The target is peptidoglycan L-alanyl-D-glutamate endopeptidase CwlK from Gemmataceae.

Target sequence: MNDRDINHLHPDLQPLCRKWLAQCHEQVIDSFVIYTWRSPAEQDALYAQGRTAPGKIITNAKGGQSKHNFTLPDGTPASKAFDFAIRRKDGTLNWSVGSSEWKAAVAIGKALGLIWGGDFRSIIDSDHFELP

Starting minibinder: QKLSESEKAEVEEKLEIVRQILTELFKEMKELEDRGEDKSPKFKEVFAKFGIYLKIKTSLENQLEQ

The predicted pose of the binder on its target:
Amino acid sequence: MNDRDINHLHPDLQPLCRKWLAQCHEQVIDSFVIYTWRSPAEQDALYAQGRTAPGKIITNAKGGQSKHNFTLPDGTPASKAFDFAIRRKDGTLNWSVGSSEWKAAVAIGKALGLIWGGDFRSIIDSDHFELP
Amino acid sequence: QKLSESEKAEVEEKLEIVRQILTELFKEMKELEDRGEDKSPKFKEVFAKFGIYLKIKTSLENQLEQ
Repeated sequence: MNDRDINHLHPDLQPLCRKWLAQCHEQVIDSFVIYTWRSPAEQDALYAQGRTAPGKIITNAKGGQSKHNFTLPDGTPASKAFDFAIRRKDGTLNWSVGSSEWKAAVAIGKALGLIWGGDFRSIIDSDHFELP
Repeated sequence: QKLSESEKAEVEEKLEIVRQILTELFKEMKELEDRGEDKSPKFKEVFAKFGIYLKIKTSLENQLEQ
């Protein structure tokens, strides 16, 4: 099941995500969380694209291999990653990674100790933050 | 895999279409949420599509980084 619930982030990530949101909003950057936890089955469906299903390859992580899939030992969702978006004042989404809003949002996340997916060496994922 | 100039232009055109689709899906999700329907089958369907197109956007962006 697709999930945007901050409470489904790893306990160490929850406060960092909330701080990131607050600090962005203080700078008048309308950031929000669009994904937290993704089940291993949903991850396997993404993995299948460009392999056993039509489309381009969009991830190299199978179910259980993504930080979005992490669970506590009791099975409770505890994603070690979240995806985000930035909304413009006109209600549209800002996907321009080079814009001042995006650069500021990324800098805030990095200052909090998050790893930004835009710095990945393999598949770059610019709207993604994760725990080290 | 370096893209030719024409291939790059095609990827950029697709990326713009995907960005517009994401905007439309996001608006639909917001409307459903505002009506209290964020647990409905329709919301789940729209959210799943949003996730797919988001990953397609990422894939297209990676092609342009070549």

All structures and effects on binding are computed rather than measured, and reflect how a structure prediction model judged each interface.

The first variant was L54F, on the binder's second helix, where leucine lay against the target's Ile34 and Trp95. It came out far ahead in the prediction and became the incumbent. Phenylalanine kept both partners and also reached the target's Tyr35 and Asp127, probably filling this partly aromatic surface better. Elsewhere, binder Thr23 gained a hydrogen bond to the target backbone at Leu93, while binder Lys55 lost its salt bridge to target Asp125.

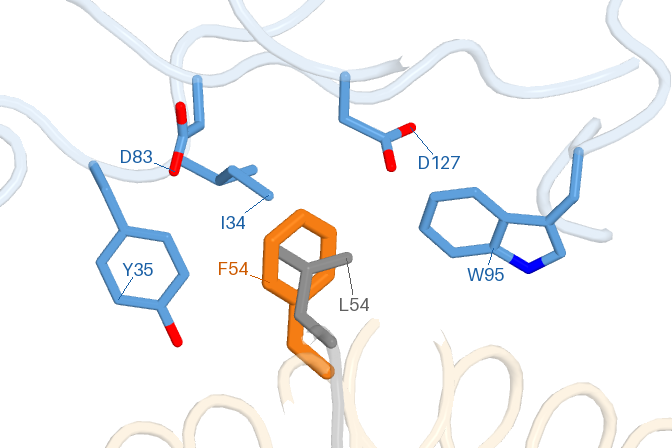
L54F, with the old side chain gray, the new one orange, and the target's Ile34, Tyr35, Trp95 and Asp127 blue. These views use one predicted model apiece and draw its polar contacts as dashes; the text follows the consensus of the predictions, so the two can differ.

M29Q+F50M changed a methionine that grazed the target's Arg4 and a phenylalanine resting on its Ile34 and Leu93. Predicted binding was greatly reduced. The glutamine hydrogen-bonded to Arg4, but the new methionine only brushed target Tyr35. Lost hydrophobic packing may have outweighed the polar gain.

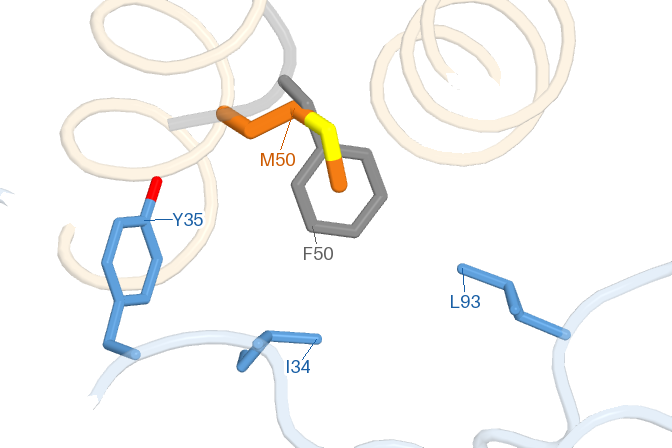
F50M beside the target's Ile34, Tyr35 and Leu93.

In K27S+Q63N, the original side chains touched the target's Gly91 and Lys56, respectively. This pair fell behind in the prediction. Serine hardly reached Gly91 and asparagine found no lasting partner, suggesting that length matters at one or both sites.

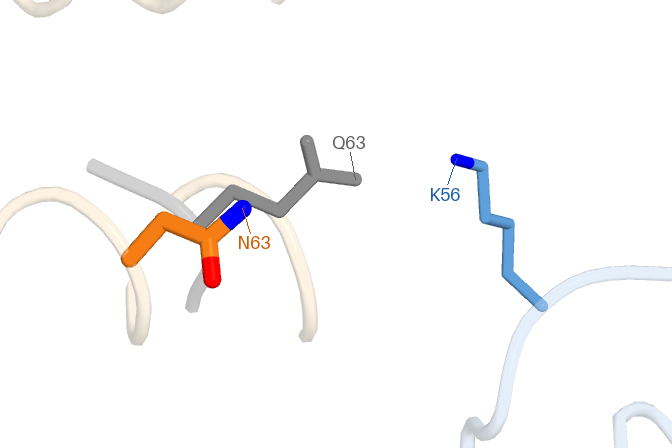
Q63N and the target's Lys56.

K30L+K57R replaced one lysine lying on the target's Phe32 and another that lay on its Trp95 and formed a salt bridge with its Asp127. Predicted binding was essentially unchanged, and the incumbent stayed. All these interactions survived, presumably because leucine mimics lysine's hydrocarbon stem and arginine retains its charge.

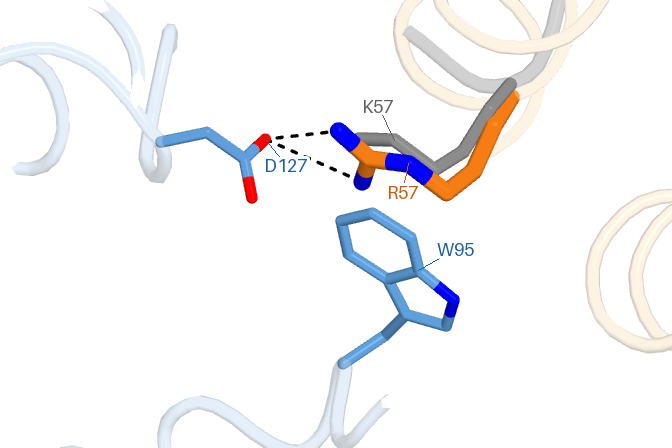
K57R with the target's Trp95 and Asp127, the old binder superimposed on the new pose.

Next came L22E+N62F. The leucine had leaned on the target's Trp95, and the asparagine had hydrogen-bonded to the target backbone at Ile124. The variant came out far behind in the prediction. It could not be placed reliably, so its contacts are unknown, though either a carboxylate in place of hydrophobic packing or a ring unable to make that hydrogen bond could be costly.

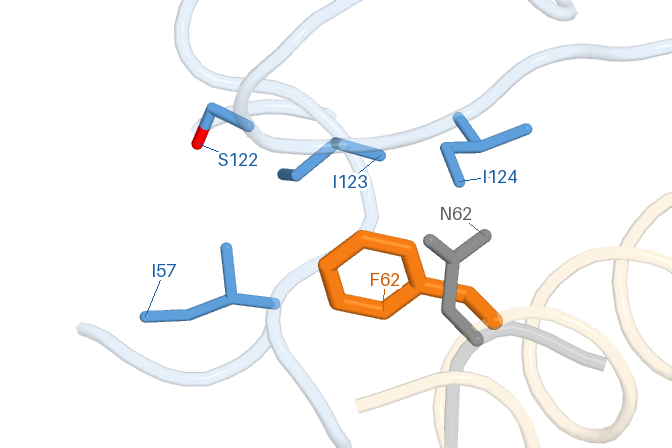
N62F near the target's Ile123 and Ile124, with the variant superimposed on the earlier design's pose.

L22F+F50S altered the same leucine on target Trp95, along with the ring covering target Ile34 and Leu93. Predicted binding was reduced. The new phenylalanine touched both Leu93 and Trp95, and the serine hydrogen-bonded to target Tyr35. Both variants lacking binder Phe50 also lost the hydrogen bond from binder Thr23, so that ring may help seat the helices, although it was never changed alone.

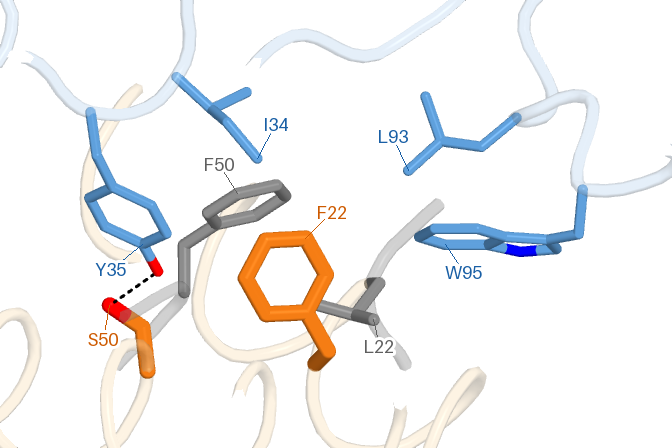
L22F+F50S among the target's Ile34, Tyr35, Leu93 and Trp95.

K2P+K55F exchanged a loop lysine with no stable target contact and a helical lysine lying across the target's Leu46 and Ile58. Predicted binding improved, and both mutations joined the incumbent. The proline made no steady contact either, while the phenylalanine took over the same two partners. A nonpolar ring plausibly suits those aliphatic side chains better than lysine does, but a contribution from the proline cannot be excluded.

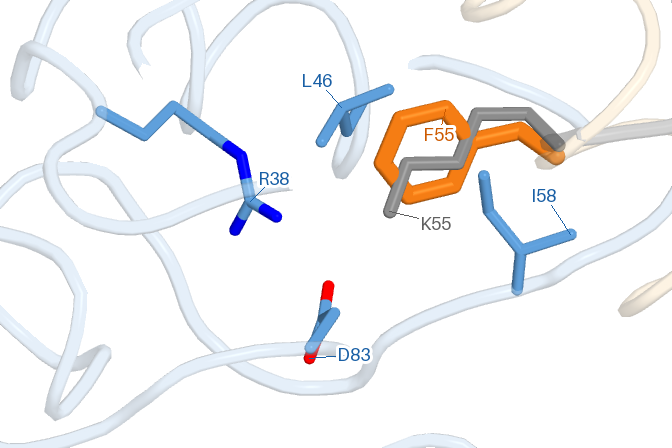
K55F with the target's Arg38, Leu46, Ile58 and Asp83.

R19E+F43Y involved an arginine against the target's Trp95 and a phenylalanine against its Arg4. The prediction put it about level with the incumbent, which was retained. Glutamate still touched Trp95, and tyrosine hydrogen-bonded to Arg4. The tolerated charge reversal suggests that binder position 19 offers mainly its side-chain stem.

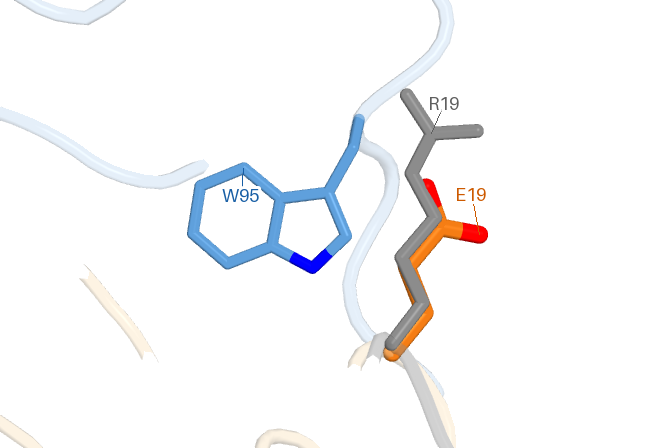
R19E alongside the target's Trp95.

F43L+N62A removed the ring on target Arg4 and the asparagine that touched target Ile124 and bonded to its backbone. Predicted binding dropped sharply. Leucine lost Arg4, alanine merely skimmed the target's Ile57 and Ile58, and binder Phe54 came away from target Ile34 and Trp95. Weakening both ends of the second helix's contact surface may have unsettled its middle.

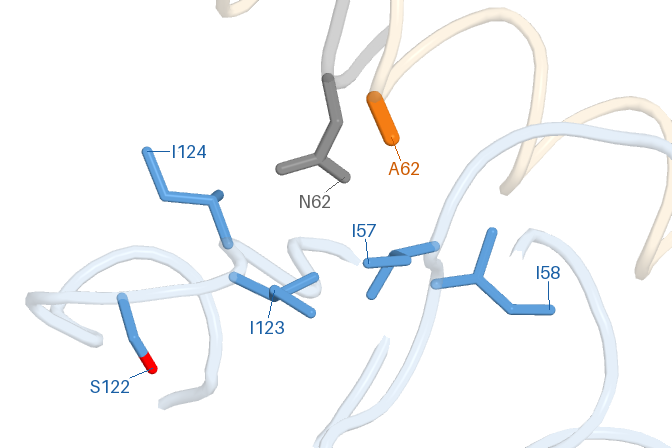
N62A amid the target's Ile57, Ile58, Ile123 and Ile124.

In T23D+K57Q, the threonine had touched target Thr92 and bonded to the neighbouring Leu93 backbone, while the lysine had engaged target Trp95 and Asp127. The result was a large reduction in predicted binding. Aspartate preserved the threonine's contacts, and glutamine kept Trp95 without the salt bridge. The cost could lie in stripping water from the new carboxylate, perhaps compounded by the loss of positive charge.

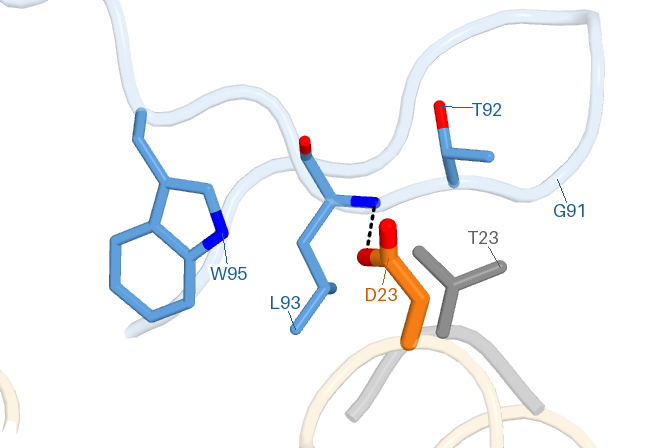
T23D by the target's Gly91, Thr92, Leu93 and Trp95.

K57H changed only that lysine, the partner of target Trp95 and Asp127. Predicted binding was about the same, and lysine was kept. Histidine lay against Trp95 with no salt bridge, so the bridge appears dispensable. This casts suspicion on T23D in the previous variant, although glutamine might simply pack less well than histidine.

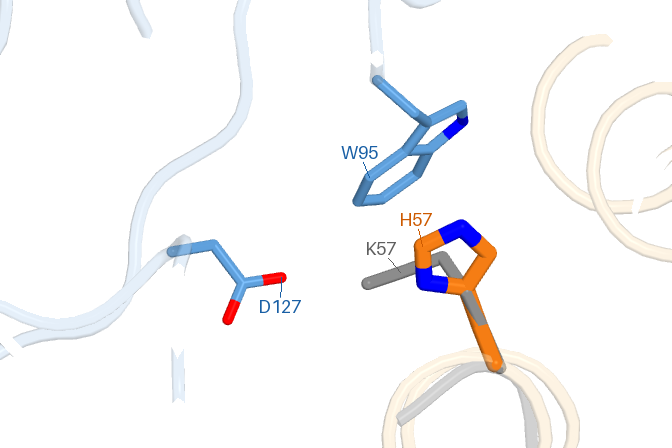
K57H with the target's Trp95 and Asp127.

S59A+Q63M replaced a serine in glancing contact with the target's Lys56 and Ile58, and the glutamine resting on Lys56. It came out roughly even in the prediction and was not adopted. Alanine remained marginal and methionine had no steady partner, which suggests that the glutamine's contact contributes little.

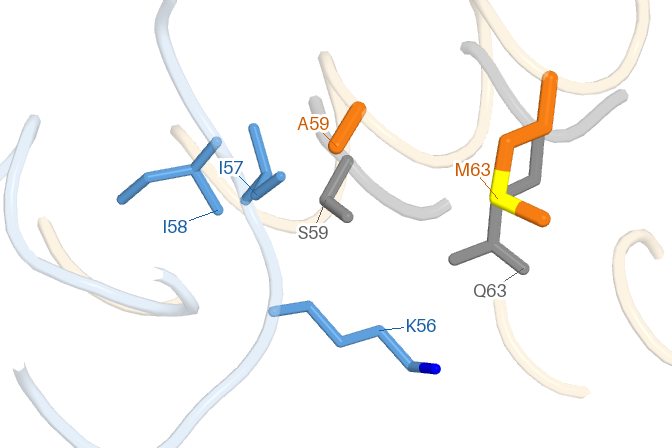
S59A+Q63M near the target's Lys56, Ile57 and Ile58.

F26L+F55L swapped out two rings, the first against the target's Phe32, Arg87 and Leu93, the second against its Leu46 and Ile58. The prediction placed it far behind. The leucines lost Arg87 and Ile58, respectively, and binder Thr23 lost its hydrogen bond to the target backbone. Leucine is probably too small at one or both sites, despite being hydrophobic.

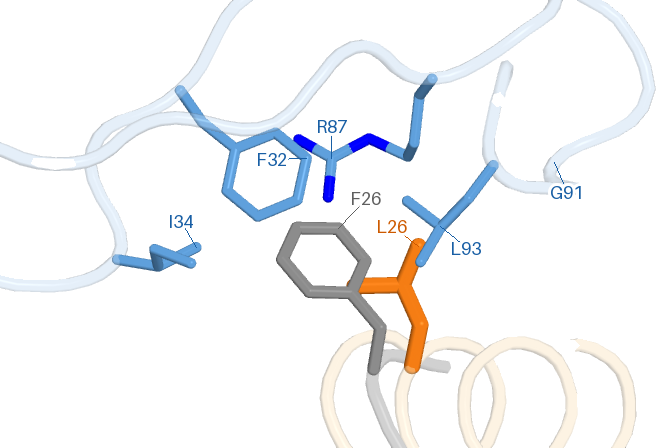
F26L facing the target's Phe32, Arg87 and Leu93.

R19E+F26A revisited the arginine on target Trp95 and the ring on target Phe32, Arg87 and Leu93. Predicted binding was reduced. Glutamate held on to Trp95, but alanine reached only Leu93. Since R19E had been tolerated in another pairing, the missing ring is the likelier cause.

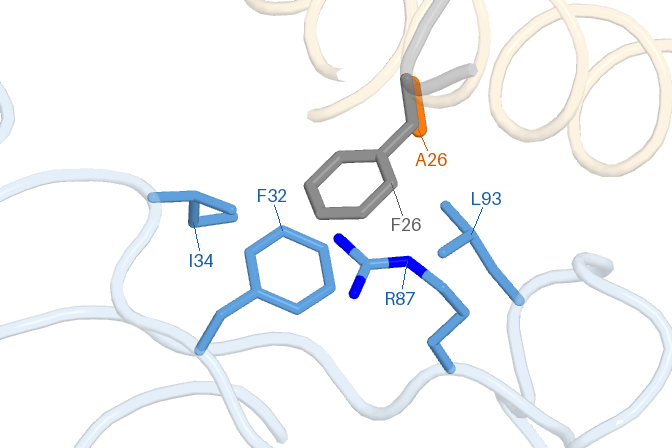
F26A with the target's Phe32, Ile34, Arg87 and Leu93.

K30W+S59W put tryptophans where lysine had met the target's Phe32 and serine had brushed its Lys56 and Ile58. This variant trailed by a wide margin in the prediction. The first tryptophan lay on target Arg87 instead of Phe32, and the second on Lys56. Binder Phe26 lost Arg87, and binder Thr23 and Phe50 lost interactions with target Leu93, so the added bulk may have displaced useful contacts.

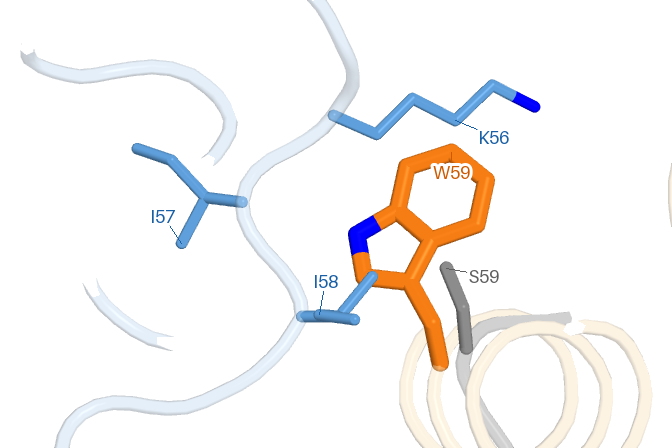
S59W beside the target's Lys56, Ile57 and Ile58.

F55L+E61S changed the ring on the target's Leu46 and Ile58, and a glutamate close to the like charge of its Asp127. It came out behind in the prediction. Leucine kept both partners this time and serine made no steady contact, while binder Phe54 lost target Ile34. Any relief of repulsion apparently failed to compensate, and both F55L variants were consistent with a preference for the larger ring.

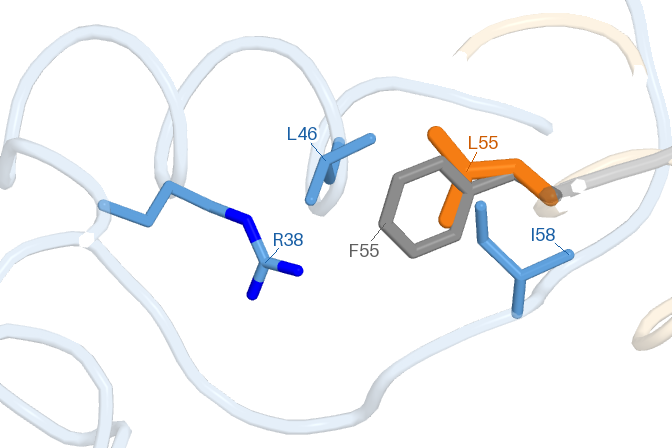
F55L with the target's Arg38, Leu46 and Ile58.

G51T+T58V replaced a glycine whose backbone hydrogen-bonded to the target's Tyr35 and a threonine that scarcely reached its Ile124. Predicted binding improved, making this the incumbent. The new threonine packed against Tyr35 and hydrogen-bonded to both it and target Asn2, while valine settled on target Ile58, although binder Phe50 lost target Ile34. Filling the space beside glycine and extending the hydrophobic surface could each have helped.

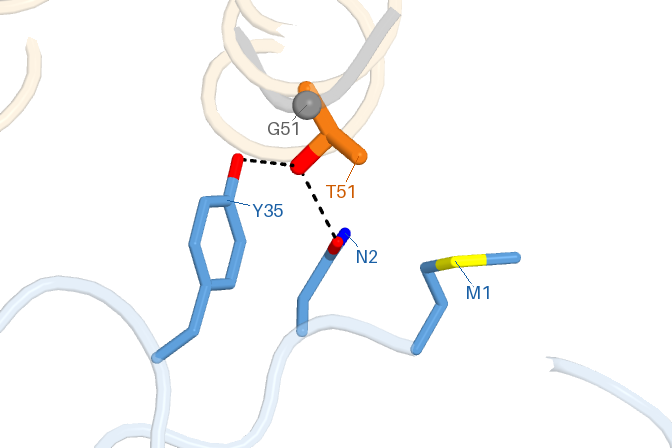
G51T next to the target's Met1, Asn2 and Tyr35.

That variant was the best overall, carrying K2P+G51T+L54F+K55F+T58V. It came out far ahead of the starting design in the prediction, with a confidently modelled interface.

Final sequence: QPLSESEKAEVEEKLEIVRQILTELFKEMKELEDRGEDKSPKFKEVFAKFTIYFFIKVSLENQLEQ

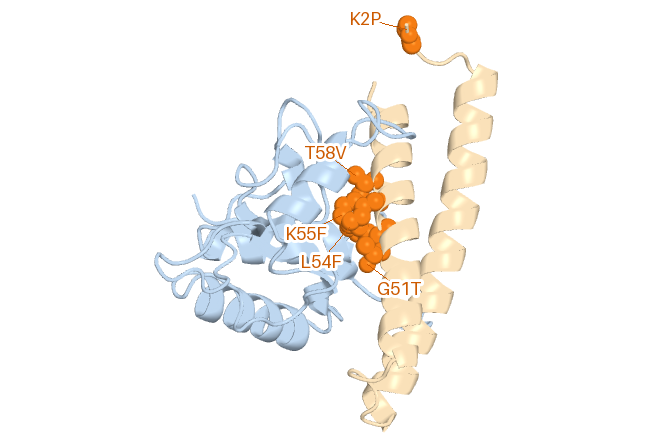
The final complex, with the target pale blue, the binder pale orange, and side chains that differ from the start as orange spheres.

Against this target, the predictions favor a binder face built around aromatic rings. The clearest case is binder Phe54, spanning the target's Ile34, Tyr35 and Trp95. Evidence from paired mutations also supports binder Phe26 on target Phe32 and Leu93, binder Phe50 on target Leu93, and binder Phe55 on target Leu46 and Ile58. Around these, the favored binder has aliphatic Leu22 and Val58 for packing, and neutral hydrogen-bonding side chains: Thr23 and Asn62 for the target backbone, and Thr51 for the target's Asn2 and Tyr35.

Binder positions 19 and 57 appear more forgiving, and the salt bridge to target Asp127 seems optional. The predictions argue against shrinking the binder's interface rings, Phe43 included, placing acids at its positions 22 or 23, making position 62 nonpolar, or crowding positions 30 and 59 with tryptophans, though each warning rests on mutations made in pairs.